# Designing a minibinder against the molybdopterin synthase catalytic subunit

A tryptophan sits on a strand of the molybdopterin synthase catalytic subunit from Alphaproteobacteria, offering a broad ring for packing and an NH group for hydrogen bonding. The site around it includes loops and helices. Every structure and outcome here is computed, and none comes from a binding experiment.

Target sequence: METRLTTETIDAAAELDRFTKAVPGAGAVVSFTGIVRGGNGVTALELDHYPGMTEASIESLARETGSRFGISSLLAVHRAGHIPAGETVVFVAAAAEHRRAAFQAADCLMDRLKTDAVFWKREITAGGGARRIEPHDKDHEDQRRWMEDDGGHR

Starting binder, 87 residues: SEKEKLKKKILSLLKELDALSDNRTVTIASNGGRSITYDLEKAYEEYSEKFAKYRAEVEAEDNEELIFQLKKLVKGLKKFIKEVKSQ

Backbone model:
């Protein structure tokens, strides 16, 4: 299990290759690449992190996810700082004997990172700084799904 | 208001972290597969400065995204303080 917070560009293809080579006995590898979307005037995402706390939150989420699905082969690489639209903000990978656990773990970890990893988020617009964000109903729904299931797996 | 309650809770949690920070450290074992040790006094100072820097945004805005971010910070501080106490 590995988590990283970086201010450098994430090379998702290289991360997938490195992860896959580290789990040669796995029957399945599932990955997700999160990309900053442009549009509605948004040109970049700024994610300010809290040194120590942000890294701890990411590690805790990965550990909890691995425990929930009975897997130890997880990777999360999260970018902080100024991230232009079109660039990768997060890469997640999970490996398991069978595909169902790998898919569930990757999906759950991404939902948890999006809702619980501790950052201060700003969207950057043309002209330099207005924040305009639609409500996050889907994010709250995804978080509730996993929180409700957590109570049933002990 | 909910915004003001969340701001007050964040300030209270930062005070709690300050009380725990007297020459203490916290170790994160999974950042790139290596242990990294953080000075809690420096962490508290930085978190307080960041929150103070965002004060104008917090005061000027009253929307669901701001509330969501404040809630996330409250949750994050609570978990972090629990982790510090467990070490």
């Amino acid at each position: 299990m590995e988590t990283r917070l970086t201010t450098e560009t994430i090379d998702a293809a290289a991360e997938l290759d490195r992860f896959t080579k580290a789990v040669p006995g796995a029957g399945a590898v599932v990955s997700f690449t999160g990309i900053v979307r442009g549009g509605n005037g948004v040109t970049a995402l700024e994610l300010d992190h809290y040194p120590g706390m942000t890294e701890a939150s990411i590690e805790s989420l990965a550990r909890e996810t691995g425990s929930r699905f009975g897997i130890s082969s997880l990777l999360a690489v999260h970018r902080a700082g100024h991230i232009p639209a079109g660039e990768t903000v997060v890469f997640v990978a999970a490996a398991a004997e069978h595909r169902r656990a790998a898919f569930q773990a990757a999906d759950c970890l991404m939902d948890r990172l999006k809702t619980d990893a501790v950052f201060w988020k700003r969207e950057i617009t043309a002209g330099g700084g207005a924040r305009r964000i639609e409500p996050h109903d889907k994010d709250h729904e995804d978080q509730r799904r996993w929180m409700e299931d957590d109570g049933g797996h002990r | 208001s909910e915004k003001e309650k969340l701001k007050k809770k964040i300030l209270s949690l930062l005070k709690e972290l300050d009380a725990l920070s007297d020459n203490r450290t916290v170790t994160i074992a999974s950042n790139g597969g290596r242990s990294i040790t953080y000075d809690l006094e420096k962490a508290y100072e930085e978190y307080s400065e960041k929150f103070a820097k965002y004060r104008a945004e917090v005061e000027a805005e009253d929307n669901e995204e701001l509330i969501f971010q404040l809630k996330k910070l409250v949750k994050g501080l609570k978990k972090f303080i629990k982790e510090v106490k467990s070490q």

Each design makes several edits to the reference, the best binder so far, and is compared with it. Its edits are carried forward only if it becomes the new reference.

## The binder's strands and second helix

Design 1. Binder Y38 hydrogen-bonds to target E55, Y54 to target D48, and Q69 to the target K121 backbone. What follows from Y38->F, Y54->R and Q69->N?

Prediction: The modelled interface deteriorates. R54 forms a salt bridge with target D48 and N69 keeps the backbone bond, but F38 has no hydroxyl for target E55. The binder shifts and its Y47 leaves target P51, perhaps because that hydroxyl helps position it.

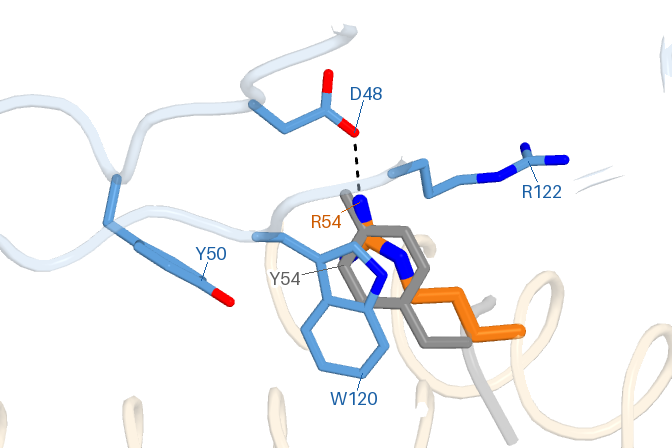
Y54->R near target D48, Y50, W120 and R122, with the old side chain gray, the new one orange and target residues blue. Throughout, dashed lines are the polar contacts of just the one model drawn; the description keeps to bonds found in a majority of the models.

Design 2. Binder Y47 hydrogen-bonds to the backbone of target P51 and M53, S30 grazes target E2 and T3, and E64 lies against target P135. How do S30->K, Y47->W and E64->N fare?

Prediction: Predicted affinity falls. W47 preserves the packing but bonds only to target P51, and binder Y38 loses its hydrogen bond. K30 and N64 contribute little contact. Tryptophan may fit this loop's backbone less well than tyrosine.

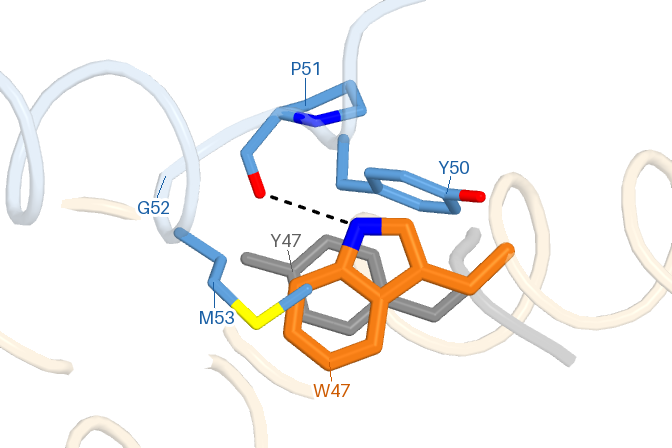
Y47->W beside target Y50, P51, G52 and M53.

Design 3. Binder I28 rests on target E55 and A56, E46 on target P51, and G76 just reaches target M53 and V118. What do I28->V, E46->D and G76->N do?

Prediction: Predicted binding is greatly reduced. V28 and D46 make less contact, and binder Y38 loses its bond to target E55. N76 meets target M53, V118 and the D116 backbone, but may crowd a space suited to glycine.

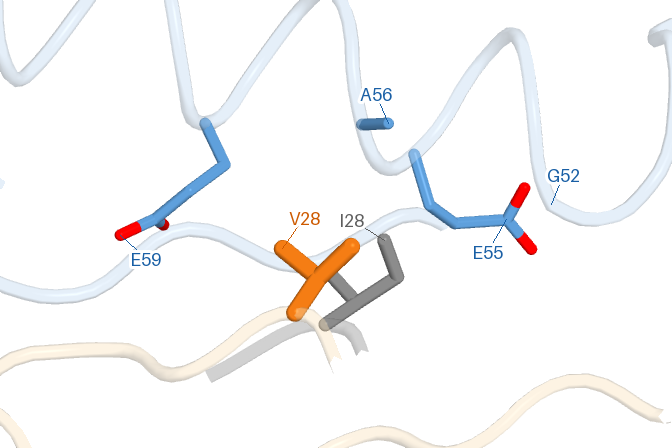
I28->V with target G52, E55, A56 and E59.

## Around target D48 and W120

Design 4. Binder K50 forms a salt bridge with target D48, L73 lies on target Y50, and N31 brushes target T3 and R4. What comes of N31->K, K50->T and L73->K?

Prediction: The edits are predicted to be strongly deleterious, and no reliable binding arrangement emerges. Removing a salt bridge while putting charge into a hydrophobic contact is a plausible cause.

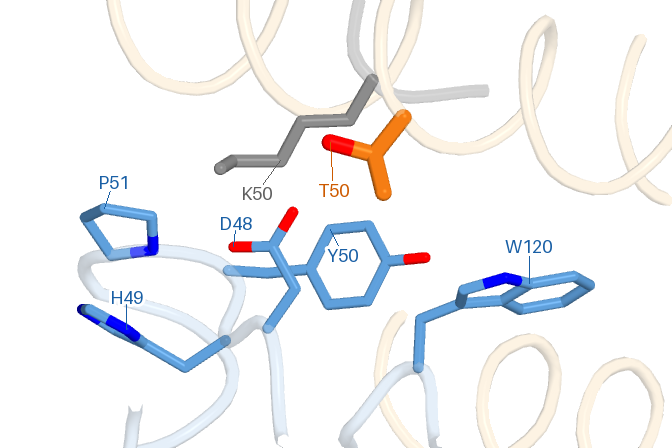
K50->T overlaid on the reference pose, near target D48, Y50 and W120.

Design 5. Binder E57 bonds to target W120 and R122, Y38 to target E55, and F68 covers target T115 and H140. How does the binder respond to Y38->E, E57->S and F68->R?

Prediction: Predicted affinity falls steeply, leaving the binder's placement uncertain. Serine cannot form the salt bridge with target R122, and E38 might be repelled by target E55.

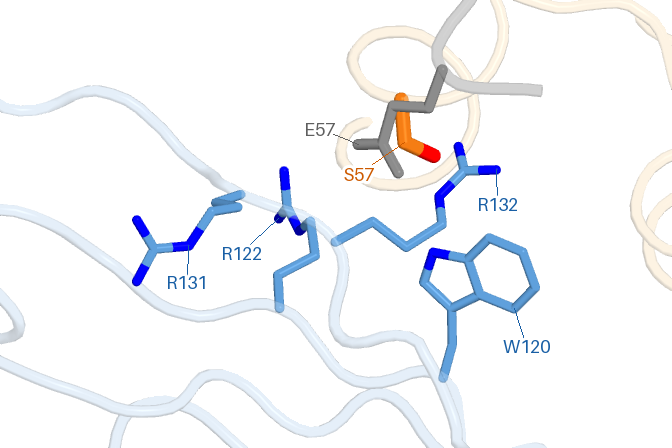
E57->S with target W120, R122, R131 and R132.

Design 6. Binder Y54 and Q69 both contact target W120, while K72 bonds to the backbone of target K114 and A117. What is the effect of Y54->L, Q69->E and K72->D?

Prediction: The modelled interface deteriorates severely, with no dependable pose. Leucine cannot hydrogen-bond to target D48, and D72 would probably put negative charge beside target D116 and backbone carbonyls.

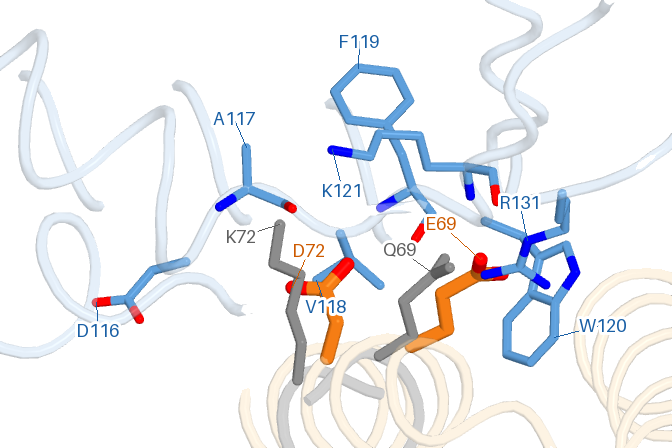
K72->D and Q69->E overlaid on the reference pose, along target D116 to K121.

Design 7. Binder I28 touches target E55 and A56, Y54 bonds to target D48, and Q69 to the target K121 backbone. What happens with I28->V, Y54->R and Q69->N?

Prediction: This combination is expected to enhance affinity and becomes the reference. R54 pairs with target D48, hydrogen-bonds to target Y50 and lies on target W120. V28 and N69 preserve their predecessors' contacts. Design 1 differs only in having I28 and F38, so V28, Y38 or both account for the contrast.

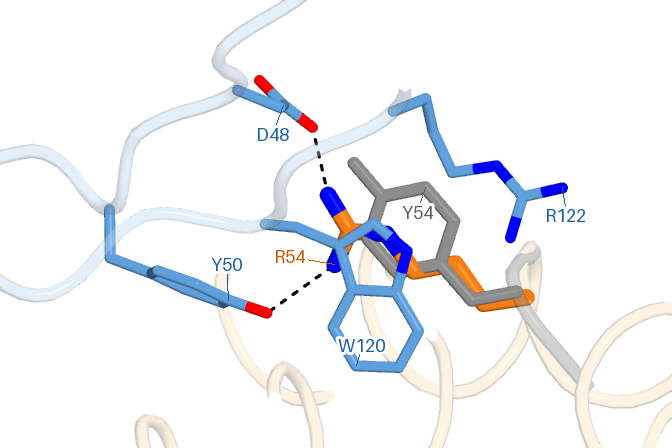
Y54->R among target D48, Y50, W120 and R122.

## The central loop and neighbouring helices

Design 8. Binder Y47 lies across target Y50, P51 and M53, L77 touches target M53, and E64 skims target I133 and P135. Where do Y47->A, E64->F and L77->A lead?

Prediction: Predicted binding is reduced. A77 still reaches target M53 and F64 meets target P135, but A47 hardly contacts the loop. Losing tyrosine's ring and backbone bonds is the likeliest cost.

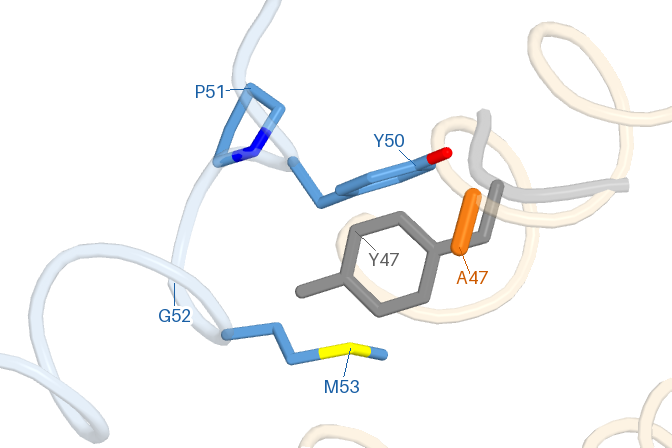
Y47->A beside target Y50, P51, G52 and M53.

Design 9. Binder R54 pairs with target D48, L70 touches target W120, and K79 sits near target E64 and R112. What results from R54->Y, L70->M and K79->E?

Prediction: The set is predicted to be neutral. Y54 hydrogen-bonds to target D48 and M70 stays on target W120, suggesting that both can fill the old roles. E79 gives up a salt bridge, perhaps offset by removing repulsion from target R112.

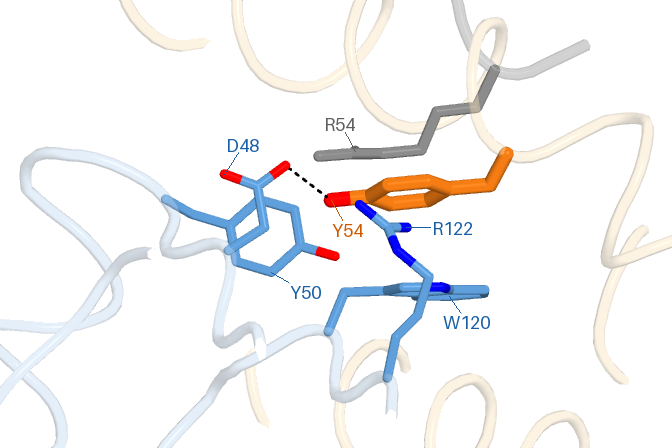
R54->Y with target D48, Y50, W120 and R122.

Design 10. Binder N31 touches target E2, K50 pairs with target D48, and K79 with target E64. How do N31->G, K50->N and K79->H compare?

Prediction: These edits are expected to reduce affinity. H79 bonds to target S60, G31 makes only faint contact, and N50 merely brushes target Y50. The lost salt bridge to target D48 is a likely cause, since design 9 tolerates losing the one at binder position 79.

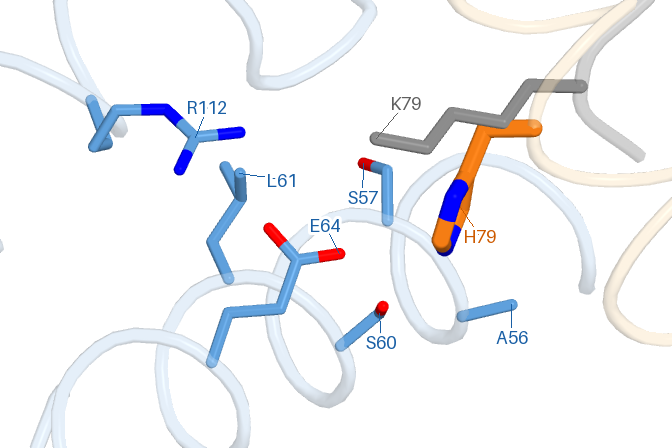
K79->H near target S60, E64 and R112.

Design 11. The backbone of binder A29 hydrogen-bonds to target E59, while binder S48 and E83 make no lasting contact. What do A29->P, S48->V and E83->L bring?

Prediction: The modelled interface improves, and this design becomes the reference. P29 rests against target E59, V48 grazes target M147 and L83 grazes target A56. These light contacts explain little, though proline's rigidity or a more hydrophobic rim may help.

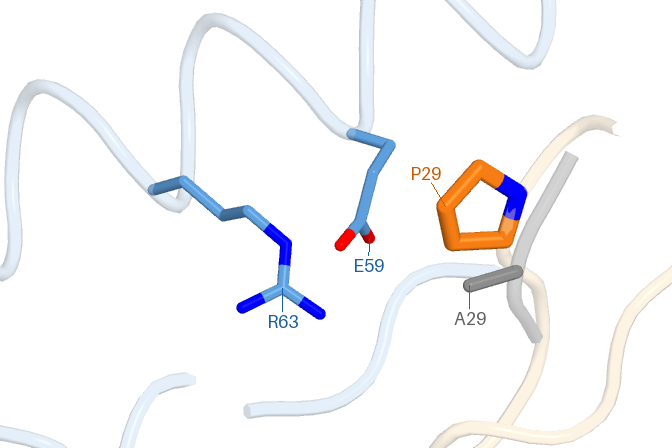
A29->P near target E59 and R63, with the old binder overlaid on the new pose.

Design 12. Binder R54 pairs with target D48, F68 skims target K114 and T115, and L73 lies on target Y50. What follows from R54->M, F68->Y and L73->H?

Prediction: Predicted affinity drops sharply. M54 keeps target W120 but loses D48, and Y68 meets target P135. H73 contacts target Y50, V118 and W120, while binder Y47 loses its backbone bonds. A polar ring may disturb this hydrophobic patch.

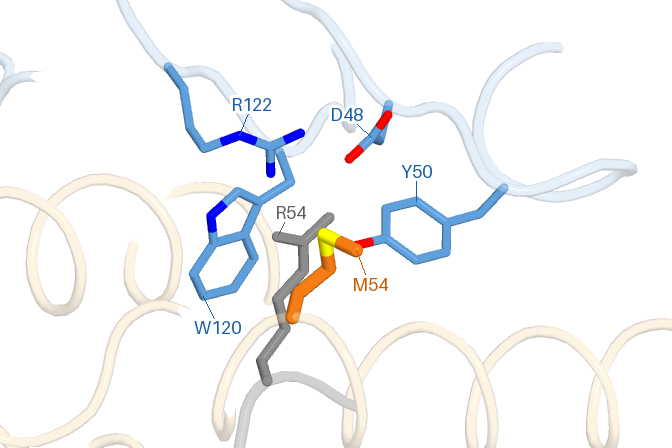
R54->M near target D48, Y50, W120 and R122, with the old binder overlaid on the new pose.

Design 13. Binder E46 rests on target P51, R54 contacts target D48 and W120, and L83 just reaches target A56. How do E46->K, R54->Y and L83->I fare?

Prediction: The edits are predicted to be highly deleterious. K46 only brushes the loop, and I83 still grazes target A56. Unlike in design 9, Y54 makes no bond to target D48. That may matter, but these modest changes do not fully explain the drop.

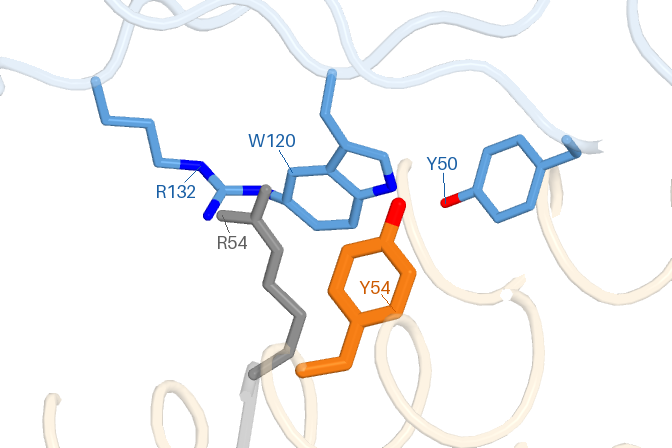
R54->Y near target Y50, W120 and R132, with the old binder overlaid on the new pose.

## The target's two loops and the binder's long helices

Design 14. Binder Y47 bonds to the backbone of target P51 and M53, R55 touches target W146, and N69 bonds to the target K121 backbone. What comes of Y47->M, R55->A and N69->Y?

Prediction: Predicted binding is much reduced, and the binder shifts. M47 still packs but loses the backbone bonds, and A55 leaves the target. Y69 bonds to target Y50 instead of K121, and binder E57 loses its bond to target W120. Packing alone seems unable to replace these polar anchors.

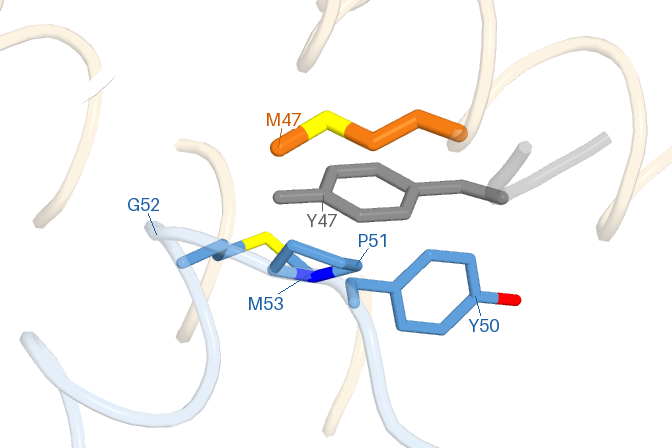
Y47->M beside target Y50, P51, G52 and M53.

Design 15. Binder K42 has no stable target contact, E46 touches target P51, and F68 skims target K114 and T115. What do K42->E, E46->D and F68->S do?

Prediction: Predicted binding is essentially unchanged. E42 and S68 stay clear of the target, D46 grazes target P51, and binder K72 loses contact with target D116 and A117. These contacts appear peripheral. With D46 tolerated here and V28 in design 7, G76->N becomes the main suspect in design 3.

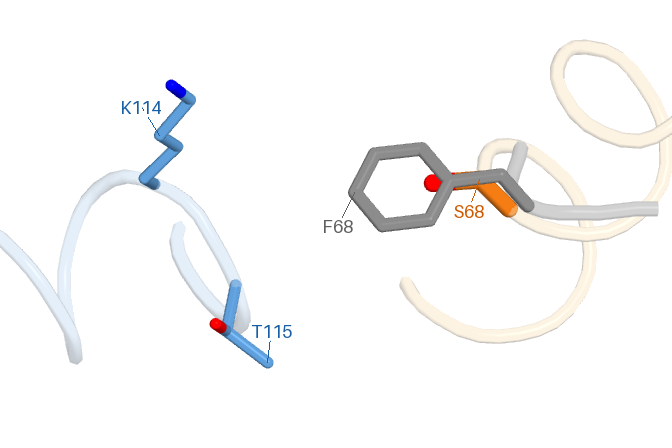
F68->S near target K114 and T115.

Design 16. Binder L14 makes no steady target contact, K72 bonds to the target A117 backbone, and K79 lies near target R112. What is the effect of L14->F, K72->L and K79->L?

Prediction: The modelled interface holds about level. F14 remains out of contact, L72 lies along target D116 to V118, and L79 meets target A56, S57 and S60. Added packing and relief of charge repulsion may balance the lost hydrogen bond.

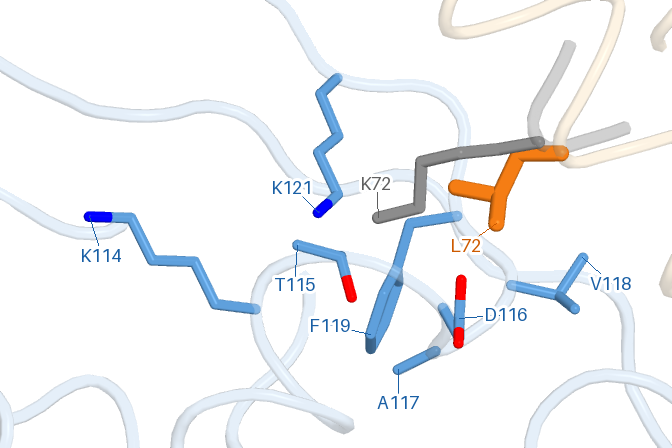
K72->L along target K114 to F119, with K121.

Design 17. Binder Y47 bonds to the backbone of target P51 and M53, A52 contacts target Q143 and M147, and L77 touches target M53. What happens with Y47->R, A52->K and L77->F?

Prediction: A large fall in affinity is predicted. The binder moves, R47 bonds to the target H49 backbone instead, K52 loses contact, and F77 meets target Y50 and M53. Arginine apparently cannot reproduce tyrosine's fit, and the two enlarged side chains may add crowding.

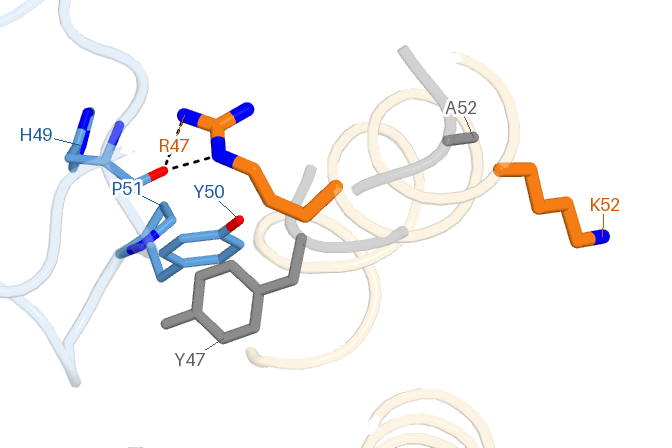
Y47->R and A52->K near target H49, Y50 and P51, with the old binder overlaid on the new pose.

Design 18. Binder Y47 lies across target Y50, P51 and M53, K50 pairs with target D48, and N69 bonds to the target K121 backbone. What results from Y47->I, K50->R and N69->H?

Prediction: The modelled interface deteriorates greatly, in a shifted pose. I47 makes no backbone bonds, and R50 misses target D48 despite its charge. H69 bonds to target Y50, F119 and W120, while binder E57 leaves W120. The new bonds probably fail to make up for the displaced ones.

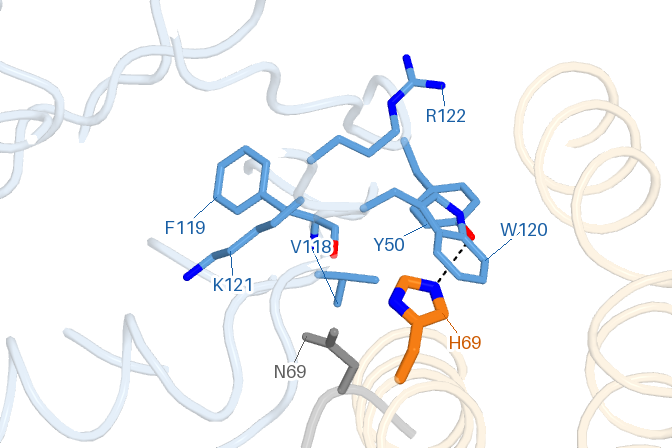
N69->H with target Y50 and V118 to R122.

## What the target wants

Design 11 is the best overall, with a confidently modelled interface. It carries I28->V, A29->P, S48->V, Y54->R, Q69->N and E83->L.

Final binder: SEKEKLKKKILSLLKELDALSDNRTVTVPSNGGRSITYDLEKAYEEYVEKFAKRRAEVEAEDNEELIFNLKKLVKGLKKFIKLVKSQ

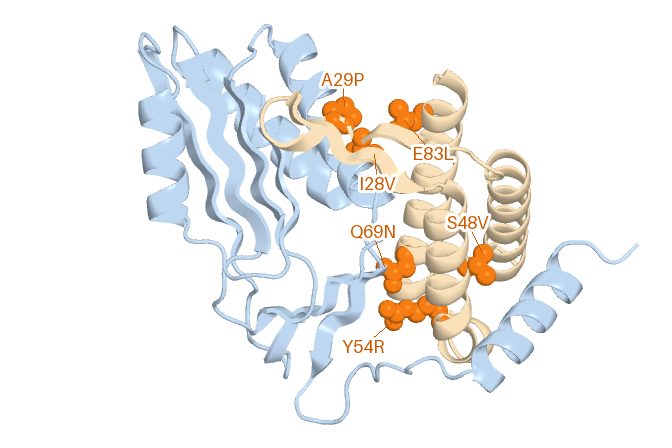
The final complex, with the target pale blue, the binder pale orange and side chains that differ from the start as orange spheres.

Because the edits come in groups, each position's role is an inference. The predictions favor tyrosine at binder position 47, packing on the target's Y50 to M53 loop and bonding to its backbone. Every design that replaces it fares worse. They also favor binder Y38, whose hydroxyl reaches target E55, and hydrogen-bond donors that reach target D48: lysine at binder position 50, and arginine or sometimes tyrosine at 54.

Around target W120, the predictions favor binder E57, which also pairs with target R122, a compact amide at binder position 69, and hydrophobic side chains at 66 and 70. Binder L73, L77 and F80 extend that packing over target Y50 and M53, while binder F51 meets target W146 and M147.

Binder positions 68 and 79 appear more permissive, and 72 accepts leucine. The predictions weigh against rings at binder position 69, polar side chains at 73, enlarging G76, and negative charge at 38 or 72.